The chemical problem at this site on a bacterial VapC family toxin, from a type II toxin-antitoxin system, is to cover a largely nonpolar, helical surface while accommodating the polar groups scattered across it. Aromatic and small aliphatic side chains lie beside exposed backbone and a few polar side chains. The binder is a 74-residue minibinder that meets this surface with two helices. All structures and binding outcomes here are model outputs, not measurements.

Target sequence: MSSRLLLDTHVALWWFSANPRLNAESLEEIAQSECWLSAASVWEVAIKFKLGKLPITPTAFLVAANVGGFRLLNITPSHTIATADLPVFHSDPFDRLLLAQAKLEKLTLITADNTLLAYGKNVRCL

Starting binder sequence: SEEEREEKRQRLLRIAKKIAKWMDRAEEKFKEFAKESKGNKDLIREVGRLYRNAYRILLKVWKKLKKEAEELAQ

Co-folded model of the target and the binder:
Amino acid sequence: MSSRLLLDTHVALWWFSANPRLNAESLEEIAQSECWLSAASVWEVAIKFKLGKLPITPTAFLVAANVGGFRLLNITPSHTIATADLPVFHSDPFDRLLLAQAKLEKLTLITADNTLLAYGKNVRCL
Amino acid sequence: SEEEREEKRQRLLRIAKKIAKWMDRAEEKFKEFAKESKGNKDLIREVGRLYRNAYRILLKVWKKLKKEAEELAQ
Repeated sequence: MSSRLLLDTHVALWWFSANPRLNAESLEEIAQSECWLSAASVWEVAIKFKLGKLPITPTAFLVAANVGGFRLLNITPSHTIATADLPVFHSDPFDRLLLAQAKLEKLTLITADNTLLAYGKNVRCL
Repeated sequence: SEEEREEKRQRLLRIAKKIAKWMDRAEEKFKEFAKESKGNKDLIREVGRLYRNAYRILLKVWKKLKKEAEELAQ
């Protein structure tokens, strides 16, 4: 059984920092699944790095994702347009873009934020 | 049941095999990146730290799965 996963930014960061919030079951699933990382997450890392909130450069984040075999998902106009179709349960623009991308690309969004579960069955919270 | 234990054992071994494949591919990709980027020591160090964090944790999970599979065979 192979899942097609889109990791949200926090989950990807937990992976690269060996954060214990990723339990063994989650690590097993990620390691055996087709995992994607969005350019939106690279952008979010760039913002947080510039603000001094993360010690990880966006270049290293992107390269480490590639080394780890994550597939990189570009942002398209279709993705950005689709955010307008999302219910207004959640206002964070990065999360809304990830939700739209997951839906259009038929990926399961893996997130640390359980409030995103309201968007549908293609969202799973850790 | 012995059948249930063997099914679980085989599932653990399949997961462990996939983790080992991940670790092998990631190591290969990191070596290729480091070779191509040999003039950028800071980036190689930073990427290496991130990659090894994930590698180290998966190795611990792999060892746990192998031990559990051995115990199910007893």

From binder helix 1, Trp22 lies against the target's Trp15 and Gly68, while Lys29 and Phe33 reach the target helix bearing Val63 and Val67. Binder helix 2 lays Leu43, Val47, Leu50, Ala54, Ile57 and Leu58 across the nonpolar surface. Each variant is built on and compared with the template, the best design so far, which is initially the starting sequence.

The short version for Phe33Trp: likely much worse binding. In binder helix 1, Phe33 rests on the target's Val63, and the larger indole keeps that contact while extending to Val67. The binder's Trp22 also picks up target Phe70. These added contacts do not explain the predicted loss.

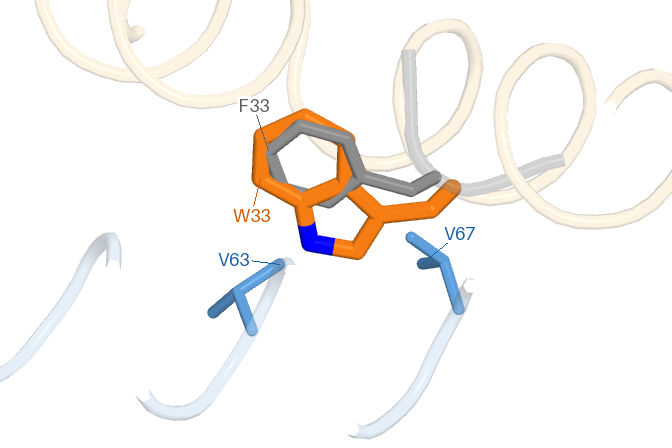
Phe33Trp beside target Val63 and Val67, with the old side chain in gray, the new one in orange and target residues in blue. Throughout, dashed lines are the polar contacts of just the one model drawn; the text follows the consensus of the predictions, so the two can differ.

Against the target, Glu46Ser + Leu50Met is predicted to perform worse than the template. Both positions are in binder helix 2. Glu46 hydrogen-bonds to the side chain and backbone of target Thr57, whereas the short serine only grazes target Ala60. Met50 keeps the leucine's target partners, Phe16, Ile56, Ala60 and Ala64. The lost hydrogen bonds are the most visible change, but this pair cannot show which mutation is responsible.

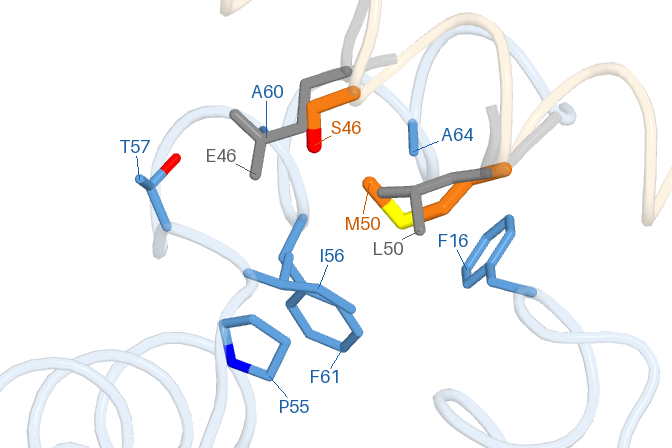
Glu46Ser + Leu50Met, with target Phe16, Ile56, Thr57, Ala60 and Ala64 among the residues drawn.

When Leu50Met is applied alone, predicted binding weakens. Methionine touches the same nonpolar patch as leucine, but the surrounding contacts shift. Binder helix 2 gains contacts near target Trp15, Phe16 and Ala18, while binder Ile15, Lys18 and Trp22 lose theirs with target Glu28, Gln32 and Trp15, respectively. In this template, the longer, more flexible side chain may seat the binder slightly differently, at the expense of helix 1.

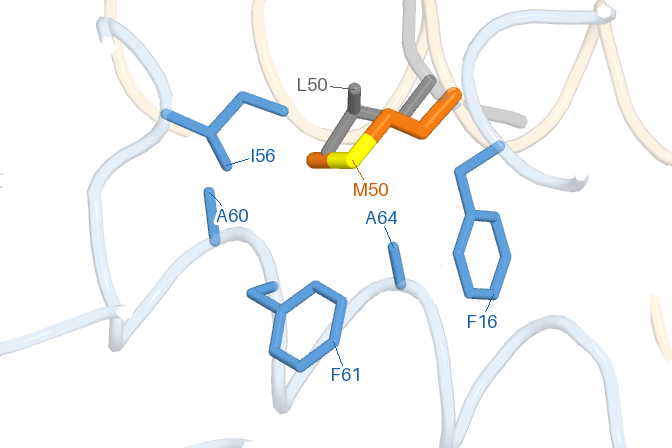
Leu50Met among target Phe16, Ile56, Ala60, Phe61 and Ala64.

For Lys18Ser + Glu46Val, the short version is likely worse binding. Ser18, in binder helix 1, still touches target Gln32. Val46 cannot make the glutamate's hydrogen bonds to target Thr57 and only brushes Ala60. Binder Val47, Leu50 and Leu58 also lose contact with target Ala64, Ala60 and Ala31, respectively. Looser packing along helix 2 could account for the result, though neither mutation is isolated.

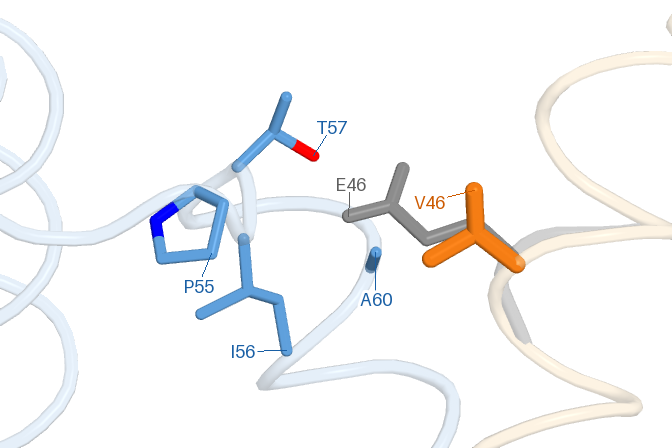
Glu46Val near target Pro55, Ile56, Thr57 and Ala60.

The Asn53Arg variant is modelled to perform far worse than the template. Asn53, in binder helix 2, hydrogen-bonds to the backbone of target Phe16. Arginine loses that bond and merely skims Phe16 and Ser17, and binder Ile15, Val47 and Leu58 each give up a contact, although Ile19 gains one. A short amide probably suits this close approach to the backbone better than a long, charged side chain.

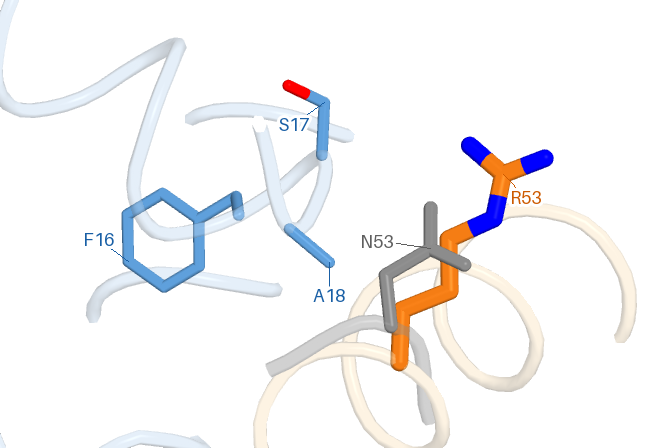
Asn53Arg beside target Phe16, Ser17 and Ala18.

With Phe30Met + Phe33Met applied, binding is expected to weaken sharply. In the template, these helix 1 rings face one target helix, Phe30 just reaching Val67 and Phe33 resting on Val63. The variant cannot be placed reliably on the target, so its contacts are unknown. Trading two rigid rings for flexible chains may disturb the interface or the binder's own packing.

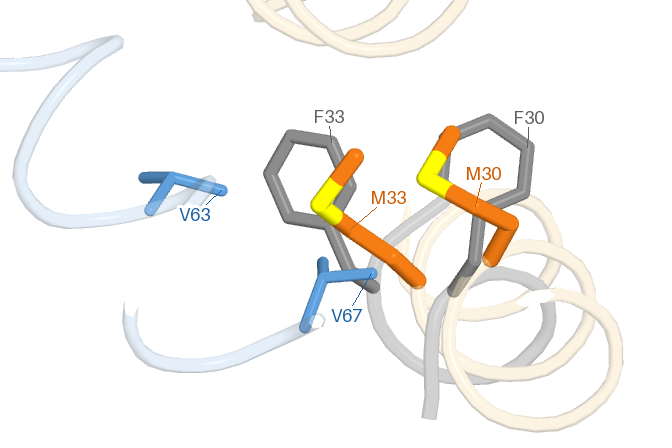
Phe30Met + Phe33Met, shown with target Val63 and Val67.

In short, Trp22Ile + Phe33Met likely means much worse binding. Trp22 lies against target Trp15 and hydrogen-bonds to the backbone of Gly68. Isoleucine has no side-chain donor and makes only glancing contact with Ala31 and Gly68, while Met33 retains target Val63. Binder Ile15, Lys18 and Leu43 lose contacts, and a new salt bridge from binder Lys64 to target Glu28 apparently does not compensate. Losing the donor at position 22 is a plausible cause, but Met33 may contribute.

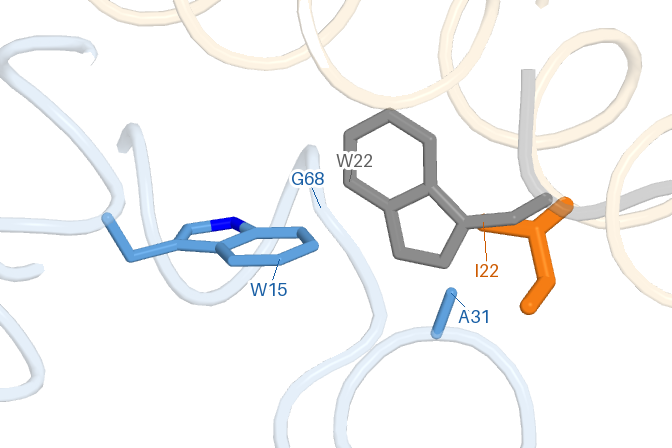
Trp22Ile near target Trp15, Ala31 and Gly68.

Against the target, Leu43Met + Ile57Phe is predicted to fare far worse than the template. In binder helix 2, Leu43 covers target Thr59 and Ala60, and Ile57 sits against target Ala18 and Leu27. No dependable bound arrangement emerges for the variant. A phenyl ring might be too bulky at position 57, but there are no contacts to confirm this or to separate the two mutations.

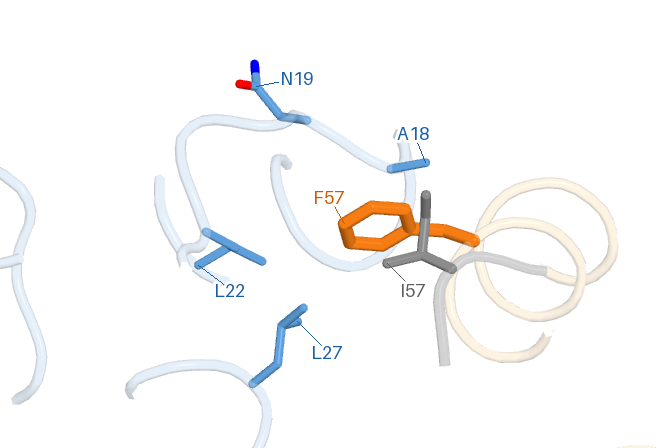
Ile57Phe, shown with target Ala18, Asn19, Leu22 and Leu27.

When Ala54Thr is applied, binding should strengthen. Ala54, in binder helix 2, offers target Trp15 only a methyl group. Threonine preserves the nonpolar contact and adds a hydrogen bond to the Trp15 backbone. The predicted gain probably comes from a side chain small enough to fit that also satisfies a nearby polar group. This variant becomes the template.

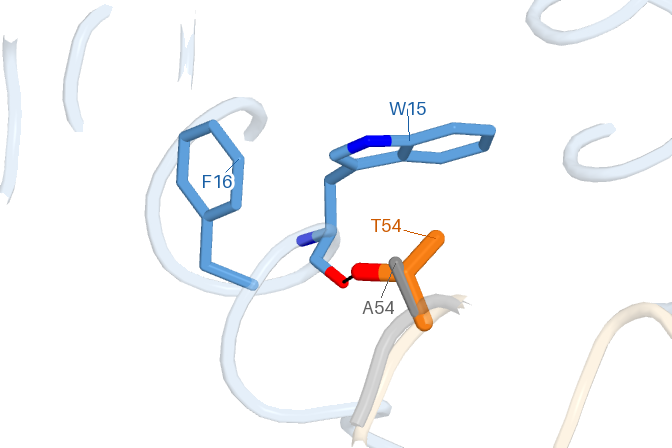
Ala54Thr beside target Trp15 and Phe16.

The short version for Trp22Arg + Leu50Met: likely better binding. Arg22 gives up the indole's contact with target Trp15 but hydrogen-bonds to the backbone of Ile30 and Ala31 as well as Gly68. A guanidinium group is well suited to bridging carbonyls exposed near helix ends. Met50 again touches the same target residues as leucine. Its poor showing alone points toward Arg22 as the source of the gain, but that comparison lacked Thr54, so the credit stays with the pair. Both mutations join Thr54 in the template.

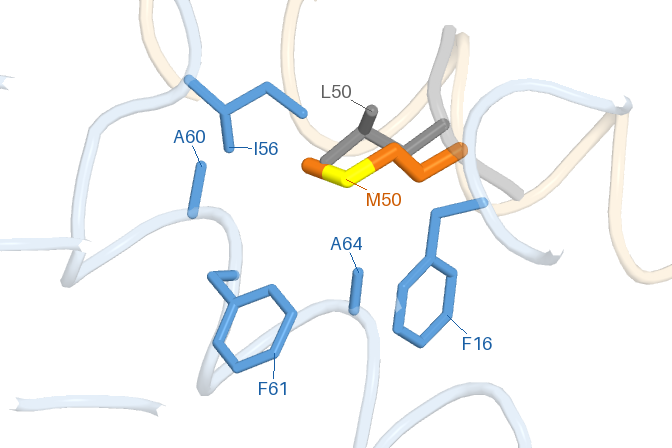
Leu50Met surrounded by target Phe16, Ile56, Ala60, Phe61 and Ala64.

On this template, Phe33Trp is predicted to perform about as well as its parent. Either ring rests on target Val63, and this time the indole does not extend to Val67. The same mutation carried a large predicted penalty in the starting design, so its effect seems to depend on the rest of the interface. Phe33 stays.

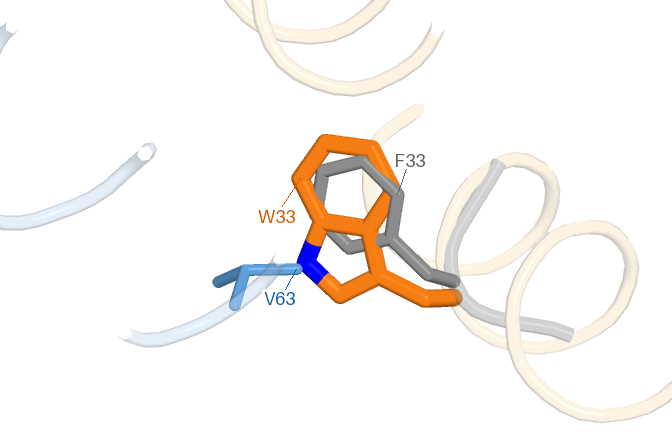
Phe33Trp next to target Val63.

When Ala26Ser is applied, predicted binding persists essentially unchanged. Ala26, in binder helix 1, touches target Val67, and serine replaces that contact with a hydrogen bond to the Val67 backbone. The new bond may only repay the lost nonpolar contact and the cost of stripping water from a hydroxyl. The template keeps alanine.

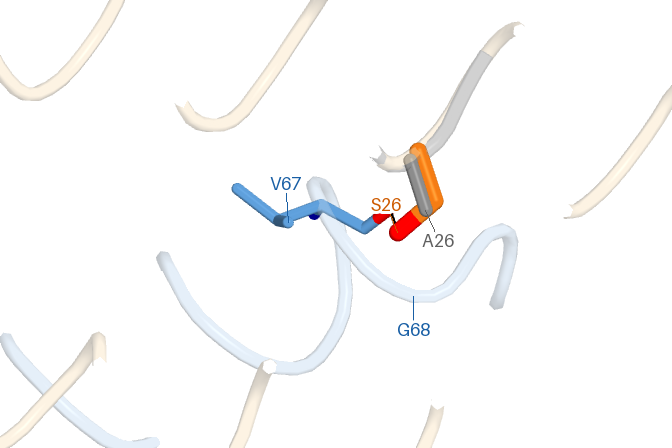
Ala26Ser beside target Val67 and Gly68.

For Leu65Val, the short answer is likely no change in binding. Leu65 lies toward the end of binder helix 2 and by now only brushes target Gln32. The shorter valine has no lasting contact with the target, which suggests that the leucine contributes little at this edge. The mutation is not carried forward.

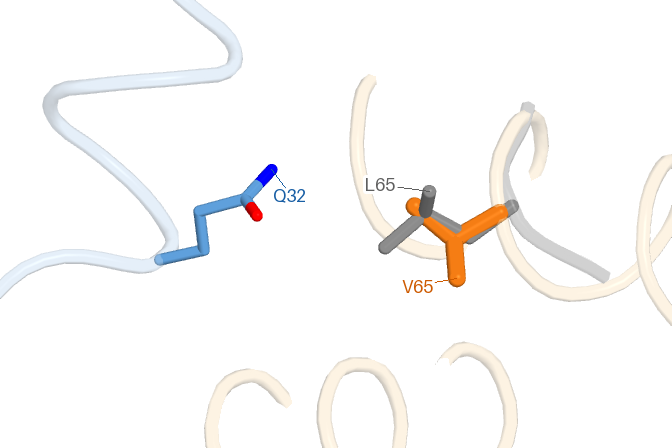
Leu65Val near target Gln32.

Against the target, the Leu43Ile variant is computed to be on par with the template. Leucine covers target Thr59 and Ala60, whereas its beta-branched isomer keeps only Thr59. The Ala60 contact may be dispensable because binder Val47 and Met50 also cover that residue in the template. Leu43 remains.

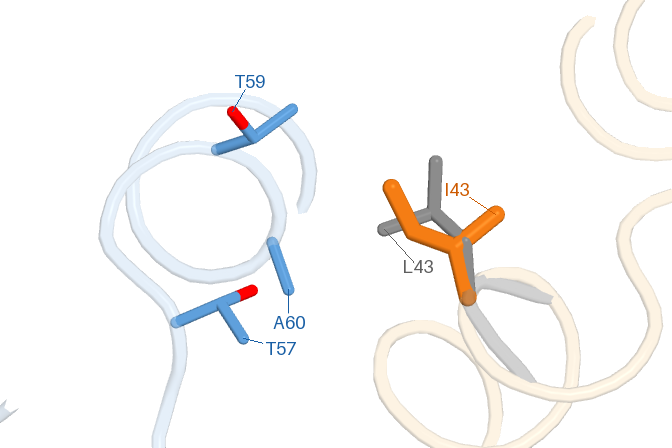
Leu43Ile near target Thr57, Thr59 and Ala60.

With Glu46Ser applied alone, binding should hold steady. Serine again loses the hydrogen bonds to target Thr57 and only grazes Ala60. Those bonds evidently add little in this template, perhaps because water can satisfy the same groups. This also cautions against blaming position 46 for the earlier predicted losses in paired mutations. Glu46 is retained.

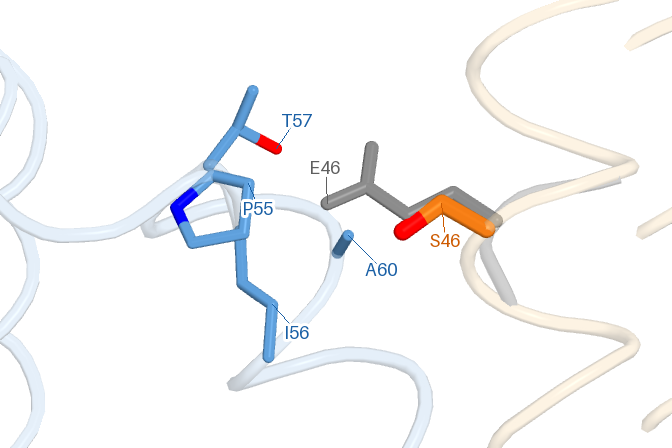
Glu46Ser near target Pro55, Ile56, Thr57 and Ala60.

The short version for Glu46Leu: likely no change in binding. Leucine gives up the polar contacts with target Thr57 and keeps a nonpolar one with Ala60. Acidic, small polar and aliphatic side chains thus give similar predictions here, suggesting a tolerant position. The template is unchanged.

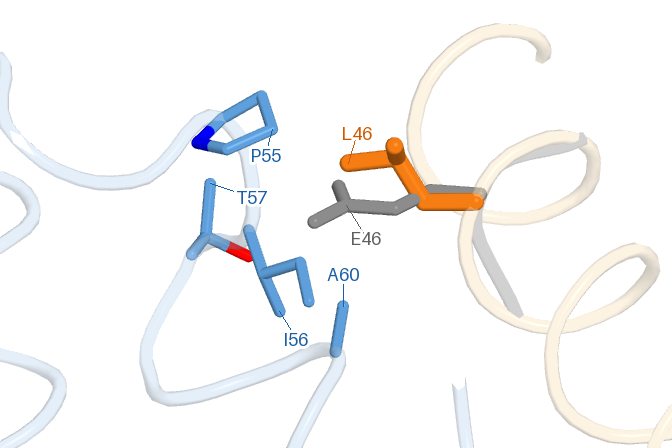
Glu46Leu near target Pro55, Ile56, Thr57 and Ala60.

The Glu7Ala + Lys21Arg variant is expected to match the template against the target. Neither helix 1 position makes a persistent target contact before or after mutation. Removing one charge and exchanging one basic group for another probably matters little away from the interface, and neither is adopted.

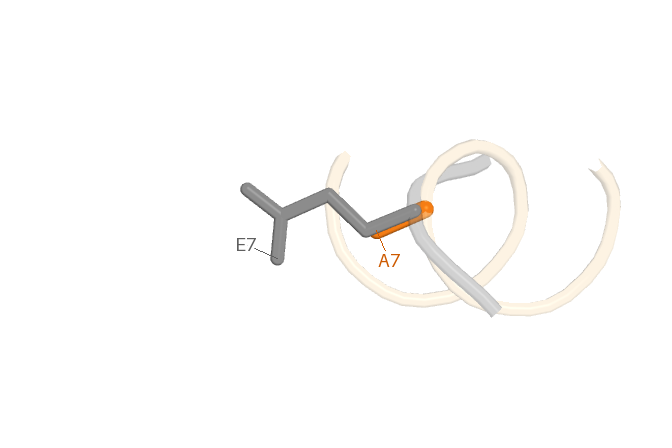
Glu7Ala, with no target residue close enough to be drawn.

When Ile15Pro + Arg22Lys is applied, binding is predicted to stay about the same. Pro15 keeps the isoleucine's contact with target Gln32, although proline is generally a risk within a helix. Lys22 hydrogen-bonds to the backbone of target Ala31 and Ser33, where arginine engages Ile30, Ala31 and Gly68. Another long, basic donor seems able to serve here, with the caveat that the mutations are not separated. The template keeps Ile15 and Arg22.

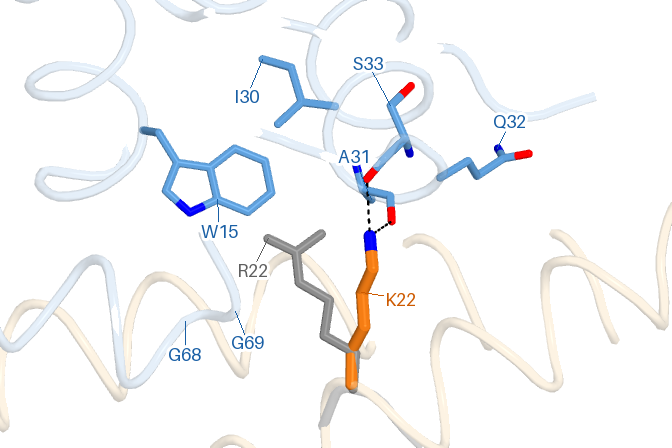
Arg22Lys among target residues including Ile30, Ala31, Ser33 and Gly68.

In brief, Ile57Val likely leaves binding unchanged. Valine is one carbon smaller and still touches both of the isoleucine's current target partners, Trp15 and Leu27. A compact branched side chain appears sufficient at this point on helix 2, and Ile57 stays.

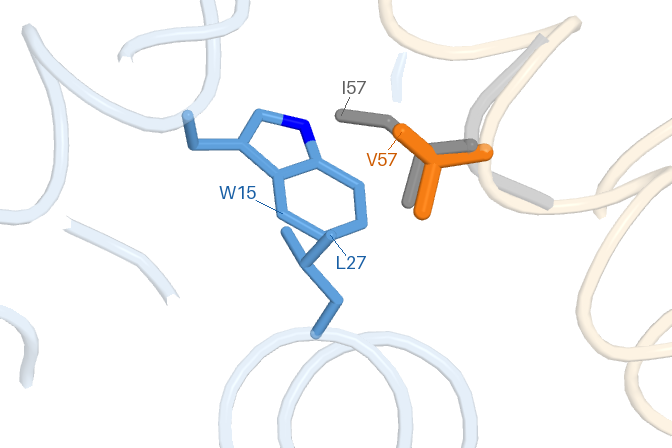
Ile57Val against target Trp15 and Leu27.

The best design overall is the starting sequence with Trp22Arg + Leu50Met + Ala54Thr. It is predicted to bind far better than the start, and its interface is modelled with confidence.

Final binder sequence: SEEEREEKRQRLLRIAKKIAKRMDRAEEKFKEFAKESKGNKDLIREVGRMYRNTYRILLKVWKKLKKEAEELAQ

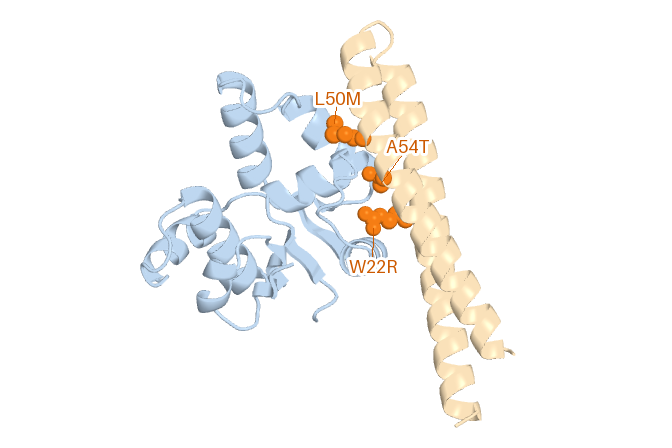
The final complex, with the target in pale blue, the binder in pale orange and the side chains that differ from the start as orange spheres.

For this target, the predictions favor a nonpolar core with hydrogen bonds to exposed backbone. On binder helix 2, Leu43, Val47 and Met50 cover the patch formed by target Phe16, Ile56, Thr59, Ala60, Val63 and Ala64, while Ile57 and Leu58 lie around target Trp15. Compact aliphatic side chains suit positions 43 and 57, and methionine at 50 is supported only alongside Arg22 and Thr54. Binder Phe33, Ala26, Lys29 and Tyr51 cover target Val63 and Val67, and binder Lys64 forms a salt bridge with target Glu28.

The favored polar groups on the binder are a small hydroxyl-bearing side chain at 54 for target Trp15, a short amide at 53 for the Phe16 backbone, and a long, basic donor at 22 for the backbone around Ala31. Binder positions 46 and 65 appear tolerant in the final design, as do 7 and 21 away from the interface.

The predictions argue against arginine at 53 and, as tested on the starting design, against the pairs Phe30Met + Phe33Met, Trp22Ile + Phe33Met and Leu43Met + Ile57Phe. Tryptophan at 33 offers no predicted gain and can carry a large penalty. An added contact or hydrogen bond does not guarantee a better prediction, so each mutation is best judged in the template that will carry it.